Substitutions in a minibinder against a DUF305 domain-containing protein

The target was a DUF305 domain-containing protein from Hyphomicrobiales.

Target sequence: MKRFTFSLFALGLLVASPALAQDHSGHAAGMAHDKTSAAYMEAMKRMDAAMASAPMSGKPGVDFAEMMIPHHQSAIDMAKAYLESGENDPTITKIARDVVASQEREIAELRDWLKAHGGQ

Starting binder sequence: LEEYLVLVQSLVRGYGRIIARLRAGYEKTESPEDKAGYFAAMEQAAREKQEFIEIAETIKREMARHAQ

Backbone model:
């Protein structure tokens, strides 16, 4: 069971950033917002489809990994969409970057575990 | 920020669905070893869910700070 606990997601929140401005209006911001909303909708659709189709093998580690991988990929997709959105809150930007890095690491670990334990 | 909050909250609900399916596996199997495996998997999913709950709360605080 130690392998199921290898993903310790340590979220170090440093709340020290001054709020920068505002007033980011304009056509470019509006277009970026529209593309960001579309990316968010696609990420949610992929997550929902993957969770609906995830098989239950009866093997706990396989069932866990097969459900967590698509869920983690959705978290990455959503964080990347935020990072590409034009929003620049320093606190949330750091969180989104940390989510991408940690979730990619966990997916790799889960895939390696499946390869070793018969998730095929 | 508000759109990202909605997405993070959807991830939290996704963890809830994962936990529910793992619980069903826990209840279905008669193997003590597999029951322990499902229980550990549920505990791990719950820990990760909590991390994303805290992310959602942080986003809410940043939104409130910007509104001041």
């Amino acid at each position: 069971m130690k392998r199921f606990t290898f993903s310790l997601f340590a979220l170090g929140l440093l709340v020290a950033s001054p709020a920068l401005a505002q007033d980011h209006s304009g056509h470019a911001a509006g277009m970026a917002h529209d593309k960001t909303s579309a990316a968010y909708m696609e990420a949610m659709k992929r997550m929902d489809a993957a969770m609906a189709s995830a098989p239950m093998s009866g093997k706990p580690g396989v069932d866990f990994a097969e459900m967590m991988i698509p869920h983690h990929q959705s978290a990455i997709d959503m964080a990347k969409a935020y990072l590409e959105s034009g929003e620049n809150d320093p606190t949330i930007t750091k969180i989104a970057r940390d989510v991408v890095a940690s979730q990619e690491r966990e997916i790799a670990e889960l895939r390696d575990w499946l390869k070793a334990h018969g998730g095929q | 920020l508000e759109e990202y909050l909605v997405l993070v909250q959807s991830l939290v609900r996704g963890y809830g669905r994962i936990i529910a399916r793992l619980r069903a596996g826990y209840e279905k199997t008669e193997s003590p070893e597999d029951k322990a495996g499902y229980f550990a998997a549920m505990e791990q999913a719950a820990r990760e869910k909590q991390e994303f709950i805290e992310i959602a709360e942080t986003i809410k605080r940043e939104m409130a700070r910007h509104a001041q």

All structures and binding effects described here were inferred by computation, and none was observed experimentally.

Step 1. I18E and L22R changed the binder's first helix, where Ile18 lay against target Met51, Met67, Met68 and His71, and Leu22 against target Phe64 and Met67. The variant ranked far worse than the starting design, which remained the baseline. No reliable pose was obtained. Placing charges against this largely nonpolar patch probably cost their hydration without supplying suitable partners.

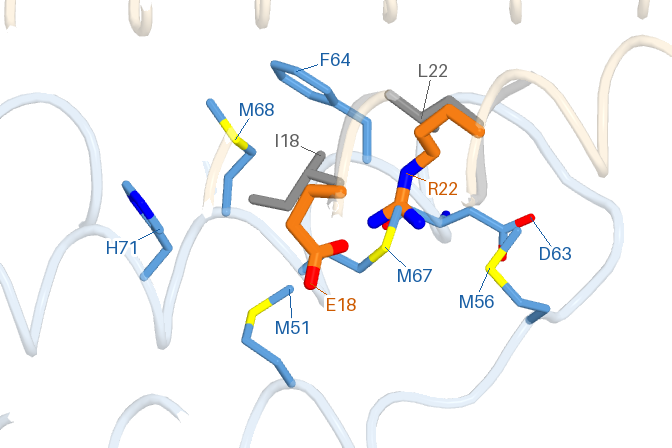
I18E and L22R overlaid on the earlier pose near target Met51, Phe64, Met67 and Met68, with old side chains gray, new ones orange and target residues blue. Throughout, dashed lines are the polar contacts of just the one model drawn; the text follows the consensus of the predictions, so the two can differ.

Step 2. Y38Q and E51L altered the second helix. Binder Tyr38 packed against target Pro60 and Asp63 and hydrogen-bonded to Asp63 and the Gly58 backbone, while Glu51 only grazed the target. Predicted affinity fell sharply, and the baseline was kept. Gln38 retained only the Pro60 contact, and Leu51 found no lasting partner. Loss of the ring and its interactions was a plausible cause, although the substitutions were not separated.

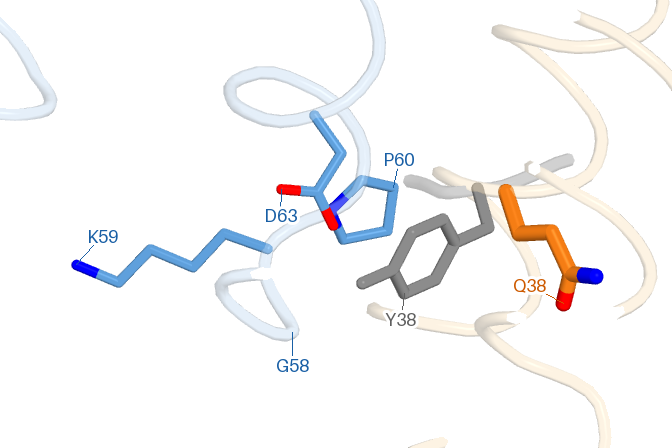
Y38Q beside target Gly58, Lys59, Pro60 and Asp63.

Step 3. D34I and E48Y replaced binder Asp34, which touched target Pro60, and Glu48, which touched target Met68, hydrogen-bonded to His72 and lay near the like-charged Glu106. The ranking was essentially unchanged, so neither was adopted. Ile34 still met Pro60, and Tyr48 packed against Met68, His72 and Glu106. Relief of charge repulsion may have offset the lost hydrogen bond.

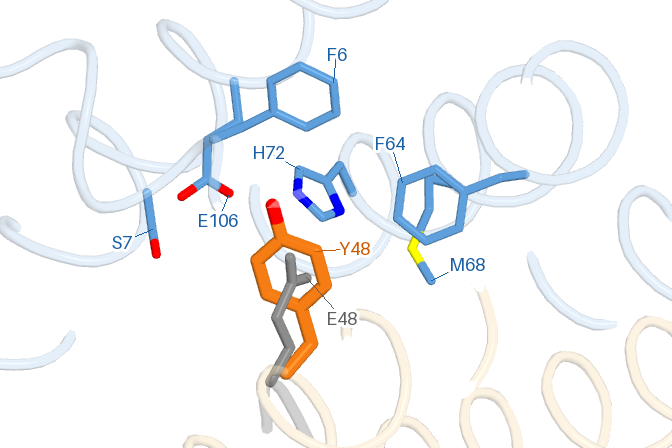
E48Y with target Met68, His72 and Glu106.

Step 4. L1K and D34H were made together. Binder Leu1 rested on target Tyr82 and Ile92, with a backbone hydrogen bond to Glu87, and Asp34 touched target Pro60. Predicted affinity rose, and this variant became the baseline. Lys1 made only glancing contacts, whereas His34 kept Pro60 and added a hydrogen bond to the target's Gly58 backbone. That bond may have helped, as may a positive charge near target Glu87, but the contributions could not be separated.

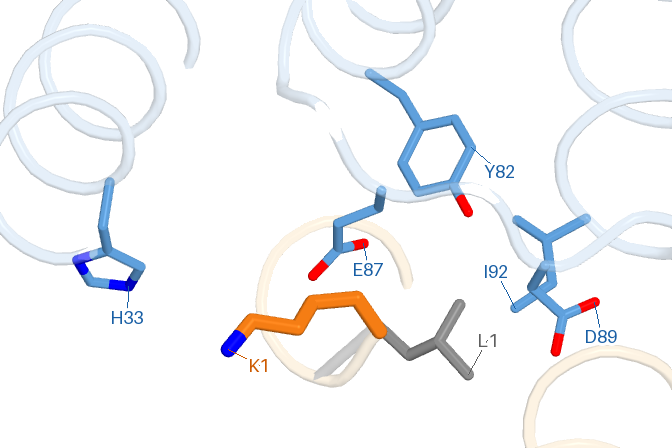
L1K near target Tyr82, Glu87 and Ile92.

Step 5. Y15F removed the hydroxyl from a binder ring lying against target Met68, His71 and His72. E62K reversed a charge that sat close to target Asp89, on a side chain touching Thr91 and Ile92. The variant was predicted to bind about as well as the baseline and was not retained. In a shifted pose, Phe15 kept the same partners, suggesting that the hydroxyl was dispensable. Lys62 touched only Thr91 and formed no salt bridge.

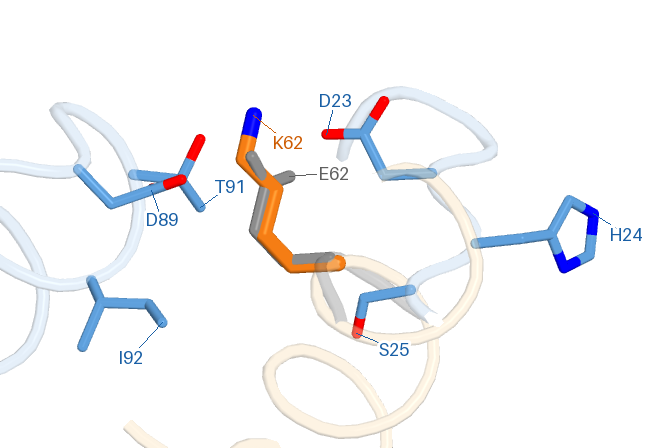
E62K near target Asp89, Thr91 and Ile92, with the earlier binder overlaid on the new pose.

Step 6. E3S shortened binder Glu3, which hydrogen-bonded to target His33 and Ser37 and packed against His33 and Tyr40, while A41L enlarged a residue facing target Phe64. Predicted affinity held steady, leaving the baseline in place. Ser3 kept only Tyr40, and Leu41 reached target Phe4 and Pro60 as well as Phe64. Either the added packing balanced the lost hydrogen bonds, or neither mattered much.

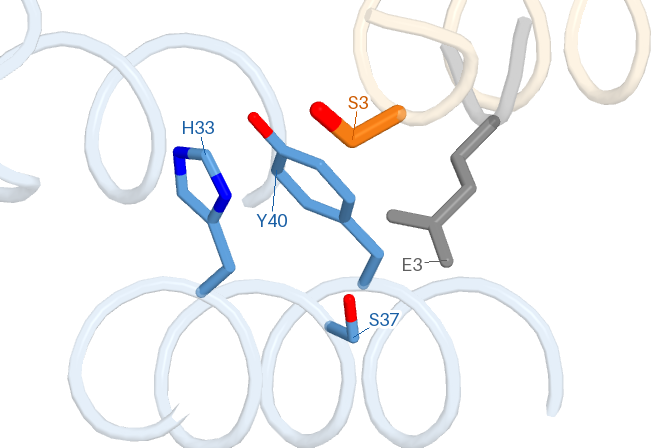
E3S with target His33, Ser37 and Tyr40.

Step 7. L11V was paired with E62R. Binder Leu11 sat among target His71, Ser74, Ala75 and Met78, with a backbone hydrogen bond to His71, and Glu62 touched target Thr91 and Ile92 near Asp89. The pair ranked worse and was dropped. Arg62 gained a salt bridge to Asp89 and a hydrogen bond to Thr91, but Val11, though keeping its backbone bond, packed only against Ala75. The shorter side chain probably underfilled its site, at a cost that the new polar contacts did not repay.

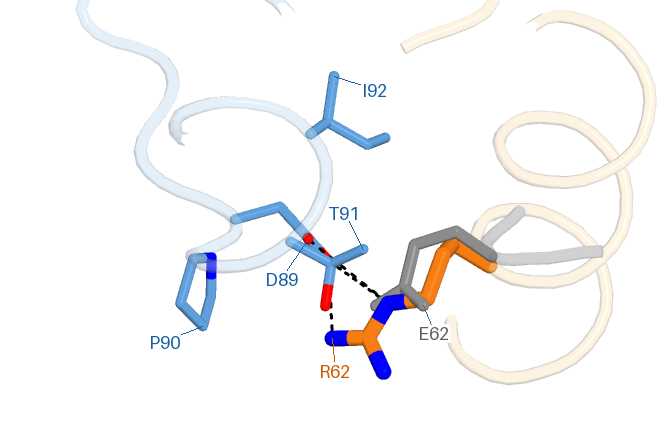
E62R beside target Asp89, Thr91 and Ile92.

Step 8. Y4F and F52N altered binder Tyr4, which contacted target Met78, Ala79, Tyr82 and Ile92, and Phe52, which lay on target Val99 and Gln103. The variant was predicted to bind worse and was set aside. The pose moved, with Phe4 meeting Tyr82, Ile92 and Ala96, and Asn52 holding no stable contact. A small polar residue was probably a poor cover for Val99, although the repositioned ring at position 4 could also have contributed.

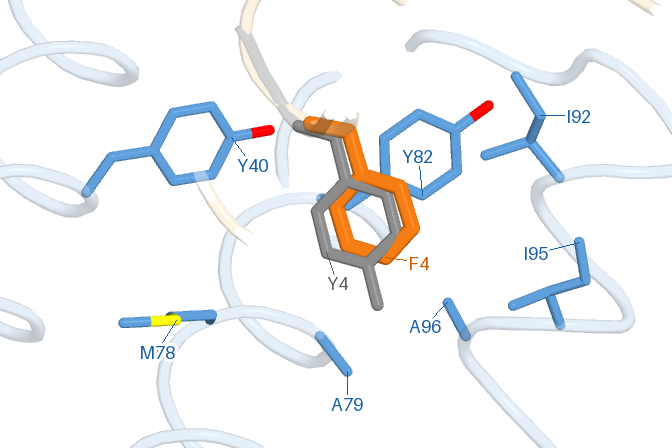
Y4F among target Met78, Ala79, Tyr82, Ile92 and Ala96.

Step 9. L7F and I18M exchanged nonpolar residues in the first helix. Binder Leu7 touched target Tyr40, Met44 and Met78, and Ile18 touched target Met51, Met67, Met68 and His71. The ranking scarcely moved, and the baseline stood. Phe7 additionally reached Met41, while Met18 preserved the isoleucine's contacts. Flexible, nonpolar methionine appeared to fit this patch, but the extra packing at position 7 brought no evident net gain.

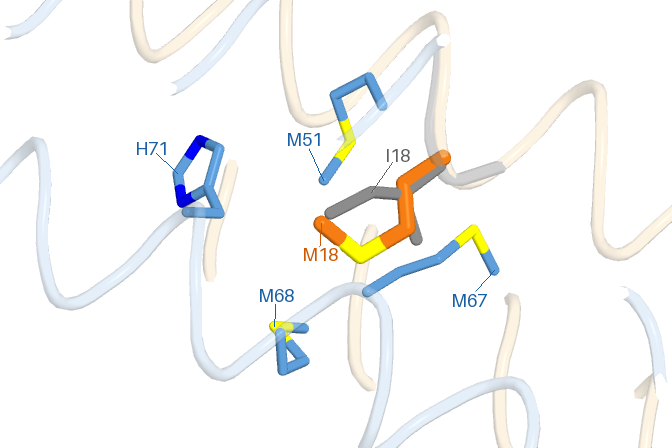
I18M against target Met51, Met67, Met68 and His71.

Step 10. E48T and H66W replaced binder Glu48, hydrogen-bonded to target His72 near Glu106, and His66, which only brushed target Leu20 and Asp89. Predicted affinity fell, and both were discarded. In an altered pose, Thr48 touched target Leu8, Trp66 had no persistent partner, and binder Tyr4 lost target Met78 and Ala79. The His72 bond alone was an unlikely explanation, since step 3 had given it up without a net loss. Threonine may instead have been too short to occupy the site.

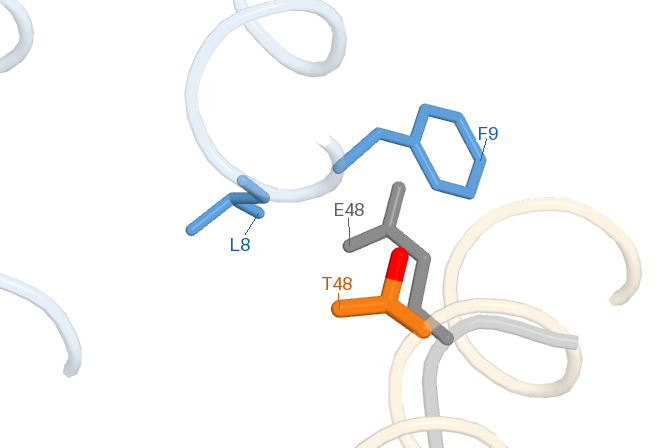
E48T near target Leu8 and Phe9, with the earlier binder overlaid on the new pose.

Step 11. Q44N shortened a binder residue resting on target Phe64, and A45L enlarged its neighbor, which hardly reached target Phe64 and Met68. The variant ranked level with the baseline and was not carried forward. The pose shifted, Asn44 lost contact, and Leu45 packed against both Phe64 and Met68. Coverage of Phe64 seemed simply to have passed from one position to the next.

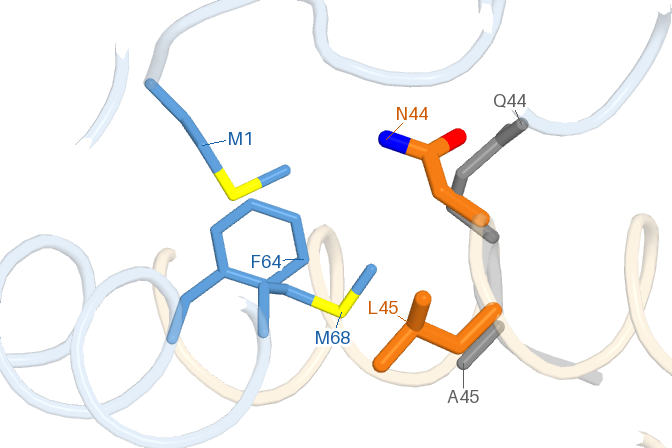
Q44N and A45L near target Phe64 and Met68, with the earlier binder overlaid on the new pose.

Step 12. L7F was combined with E51R. Binder Leu7 lay against target Tyr40, Met44 and Met78, while Glu51 had no consistent contact. This variant was predicted to bind better and became the baseline. Phe7 again added Met41, and Arg51 hydrogen-bonded to target Ser102. Because L7F had shown no net benefit alongside I18M, the long arginine side chain was the likelier contributor, though it was not tested alone.

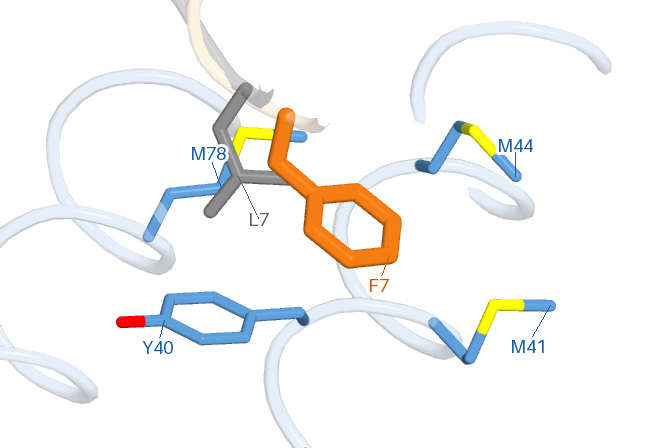
L7F with target Tyr40, Met41, Met44 and Met78.

Step 13. K1L and L11V changed binder Lys1, which touched target Glu87 and formed a backbone hydrogen bond with it, and Leu11, which contacted target Met47, His71, Ser74, Ala75 and Met78. Predicted affinity declined, so the baseline was unchanged. Leu1 regained Tyr82 and Ile92, but Val11 packed only against Ala75 and Met78. As in step 7, valine appeared too short, although removing the lysine may also have mattered.

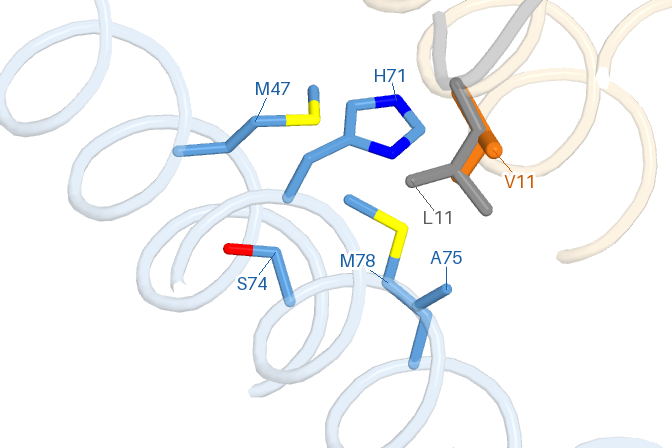
L11V among target Met47, His71, Ser74, Ala75 and Met78.

Step 14. I18F and Y38H were introduced at binder Ile18, seated against target Met51, Met67, Met68 and His71, and Tyr38, which packed against target Pro60 and Asp63 and hydrogen-bonded to Gly58 and Asp63. The result ranked far worse and was abandoned. Phe18 exchanged His71 for target Phe64, which binder Leu22 no longer touched. His38 kept Gly58 and Pro60 but lost Asp63. A rigid ring may have crowded the patch at position 18, and the smaller, more polar histidine may have covered the target loop less well.

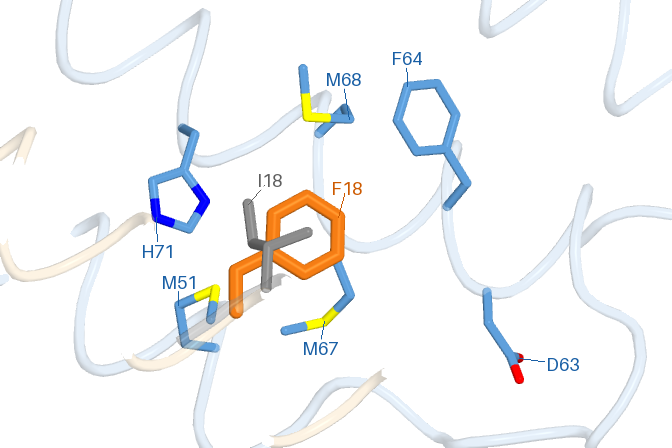
I18F with target Met51, Phe64, Met67, Met68 and His71.

Step 15. F7A and E62D shortened binder Phe7, which touched target Tyr40, Met41, Met44 and Met78, and Glu62, which touched target Thr91 and Ile92 near Asp89. Predicted affinity rose, and the variant was taken as the baseline. Ala7 kept only Tyr40 and Met78, while Asp62 hydrogen-bonded to Thr91 and remained near the like-charged Asp89. Bulk was evidently unnecessary at position 7. The new bond or alanine's preference for helices may have helped, but the contacts did not clearly explain the gain.

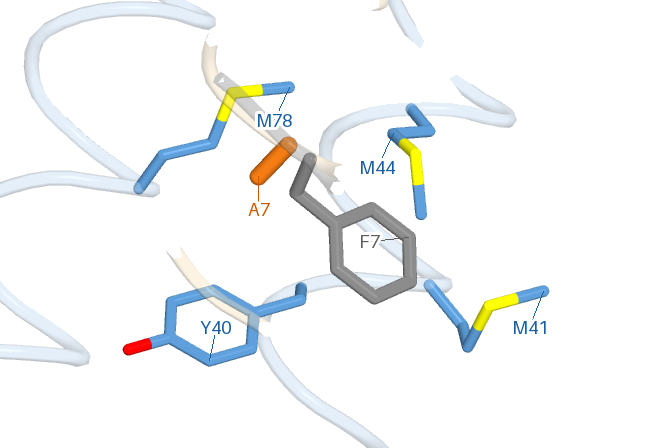
F7A near target Tyr40, Met41, Met44 and Met78.

Step 16. K1L was paired with A41M. Binder Lys1 made a backbone hydrogen bond to target Glu87, and Ala41 faced target Phe64. The variant was predicted to bind worse and was not kept. Leu1 added Tyr82 and Ile92, and Met41 added Pro60, so lost packing at these sites was not the explanation. Leucine at position 41 had been tolerated, whereas both variants with K1L ranked worse, which tentatively suggested a preference for lysine at the binder's N-terminus.

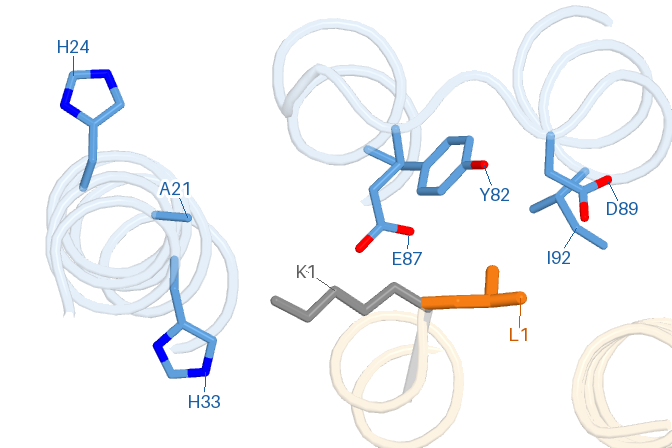
K1L near target Tyr82, Glu87 and Ile92.

Step 17. Y4M and F52L removed aromatic rings from the binder. Tyr4 contacted target Tyr40, Met78, Ala79, Tyr82 and Ile92, and Phe52 contacted target Ala75, Val99 and Gln103. The ranking worsened, and the baseline was retained. Met4 held only Tyr40, Leu52 merely skimmed target His71, and binder Arg51 lost its bond to target Ser102. Together with step 8, this suggested that nonpolar character alone was insufficient and that the size and shape of these side chains mattered.

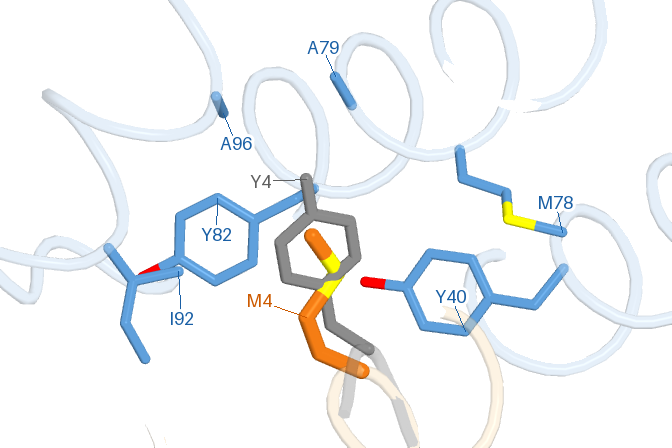
Y4M with target Tyr40, Met78, Ala79, Tyr82 and Ile92.

Step 18. Y38F removed the hydroxyl of binder Tyr38, which hydrogen-bonded to target Gly58 and Asp63 and packed against Pro60 and Asp63. E54L changed a position with no regular target contact. Predicted affinity stayed about the same, and neither was adopted. Phe38 packed against Gly58 and Pro60 without those hydrogen bonds, and Leu54 remained unengaged. The large ring thus seemed more important than its hydroxyl, consistent with the poor rankings of the glutamine and histidine variants.

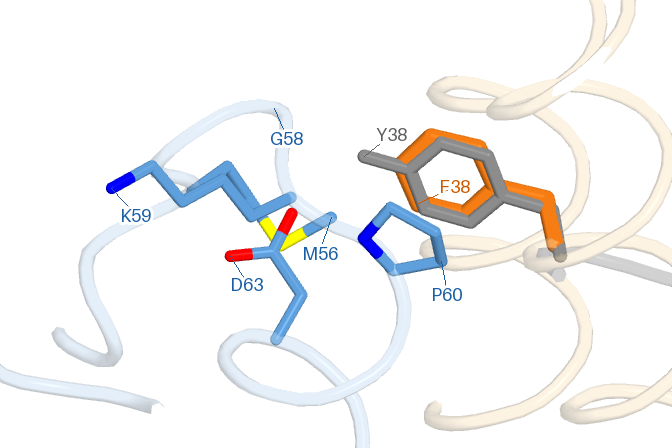
Y38F beside target Gly58, Pro60 and Asp63.

Step 19. S10L and R51K replaced binder Ser10, which touched target Met44, and Arg51, which hydrogen-bonded to target Ser102. The pair ranked worse, and the baseline was left as it was. The pose changed, with Leu10 still meeting only Met44 and Lys51 making slight contact with target Glu106 instead of bonding to Ser102. Positive charge alone may not have replaced arginine's reach and hydrogen-bonding geometry, though an effect of Leu10 could not be excluded.

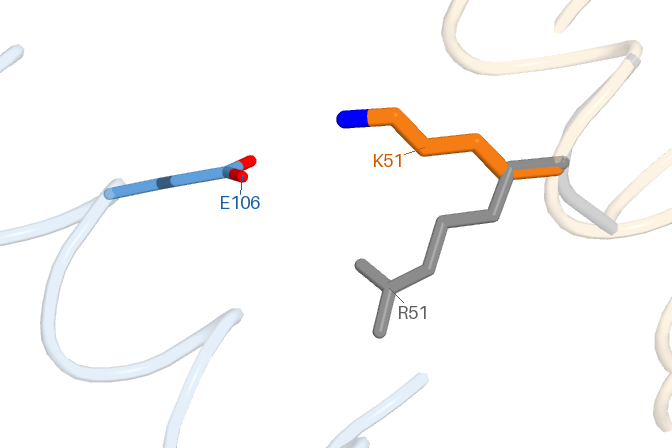
R51K near target Glu106, with the earlier binder overlaid on the new pose.

The best design was the baseline from step 15, which carried L1K, L7A, D34H, E51R and E62D relative to the start. It ranked far better than the starting design, and its interface was predicted with confidence.

Final binder sequence: KEEYLVAVQSLVRGYGRIIARLRAGYEKTESPEHKAGYFAAMEQAAREKQRFIEIAETIKRDMARHAQ

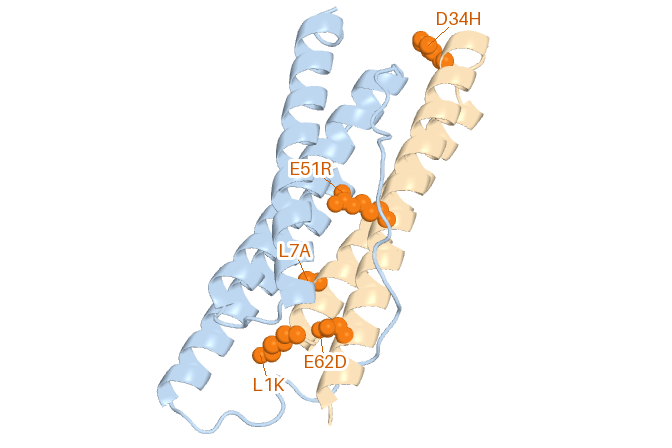
The final complex, with the target pale blue, the binder pale orange and side chains differing from the start shown as orange spheres.

Overall, the predictions favored well-fitted nonpolar side chains against the target's methionine-rich helices, subject to the caveat that every substitution was made in a pair. In the binder's first helix, they favored Tyr4 against target Met78 and Tyr82, Leu11 between target Met47 and Met78, and a tyrosine or phenylalanine at position 15 against target Met68 and His71. Isoleucine or methionine at position 18, with Leu22, suited the patch around target Met51, Phe64 and Met67, while alanine sufficed at position 7. The second helix appeared to need tyrosine or phenylalanine at position 38 beside target Pro60, and phenylalanine at position 52 over target Val99.

Around this core, the better-ranked designs placed Lys1 near target Glu87 and used His34, Arg51 and Asp62 to hydrogen-bond to target Gly58, Ser102 and Thr91, respectively. The predictions disfavored variants with charges at positions 18 and 22, phenylalanine at 18, valine at 11, glutamine or histidine at 38, or smaller side chains at 52. Extra bulk at positions 7, 41 and 45 added contacts without a clear predicted benefit.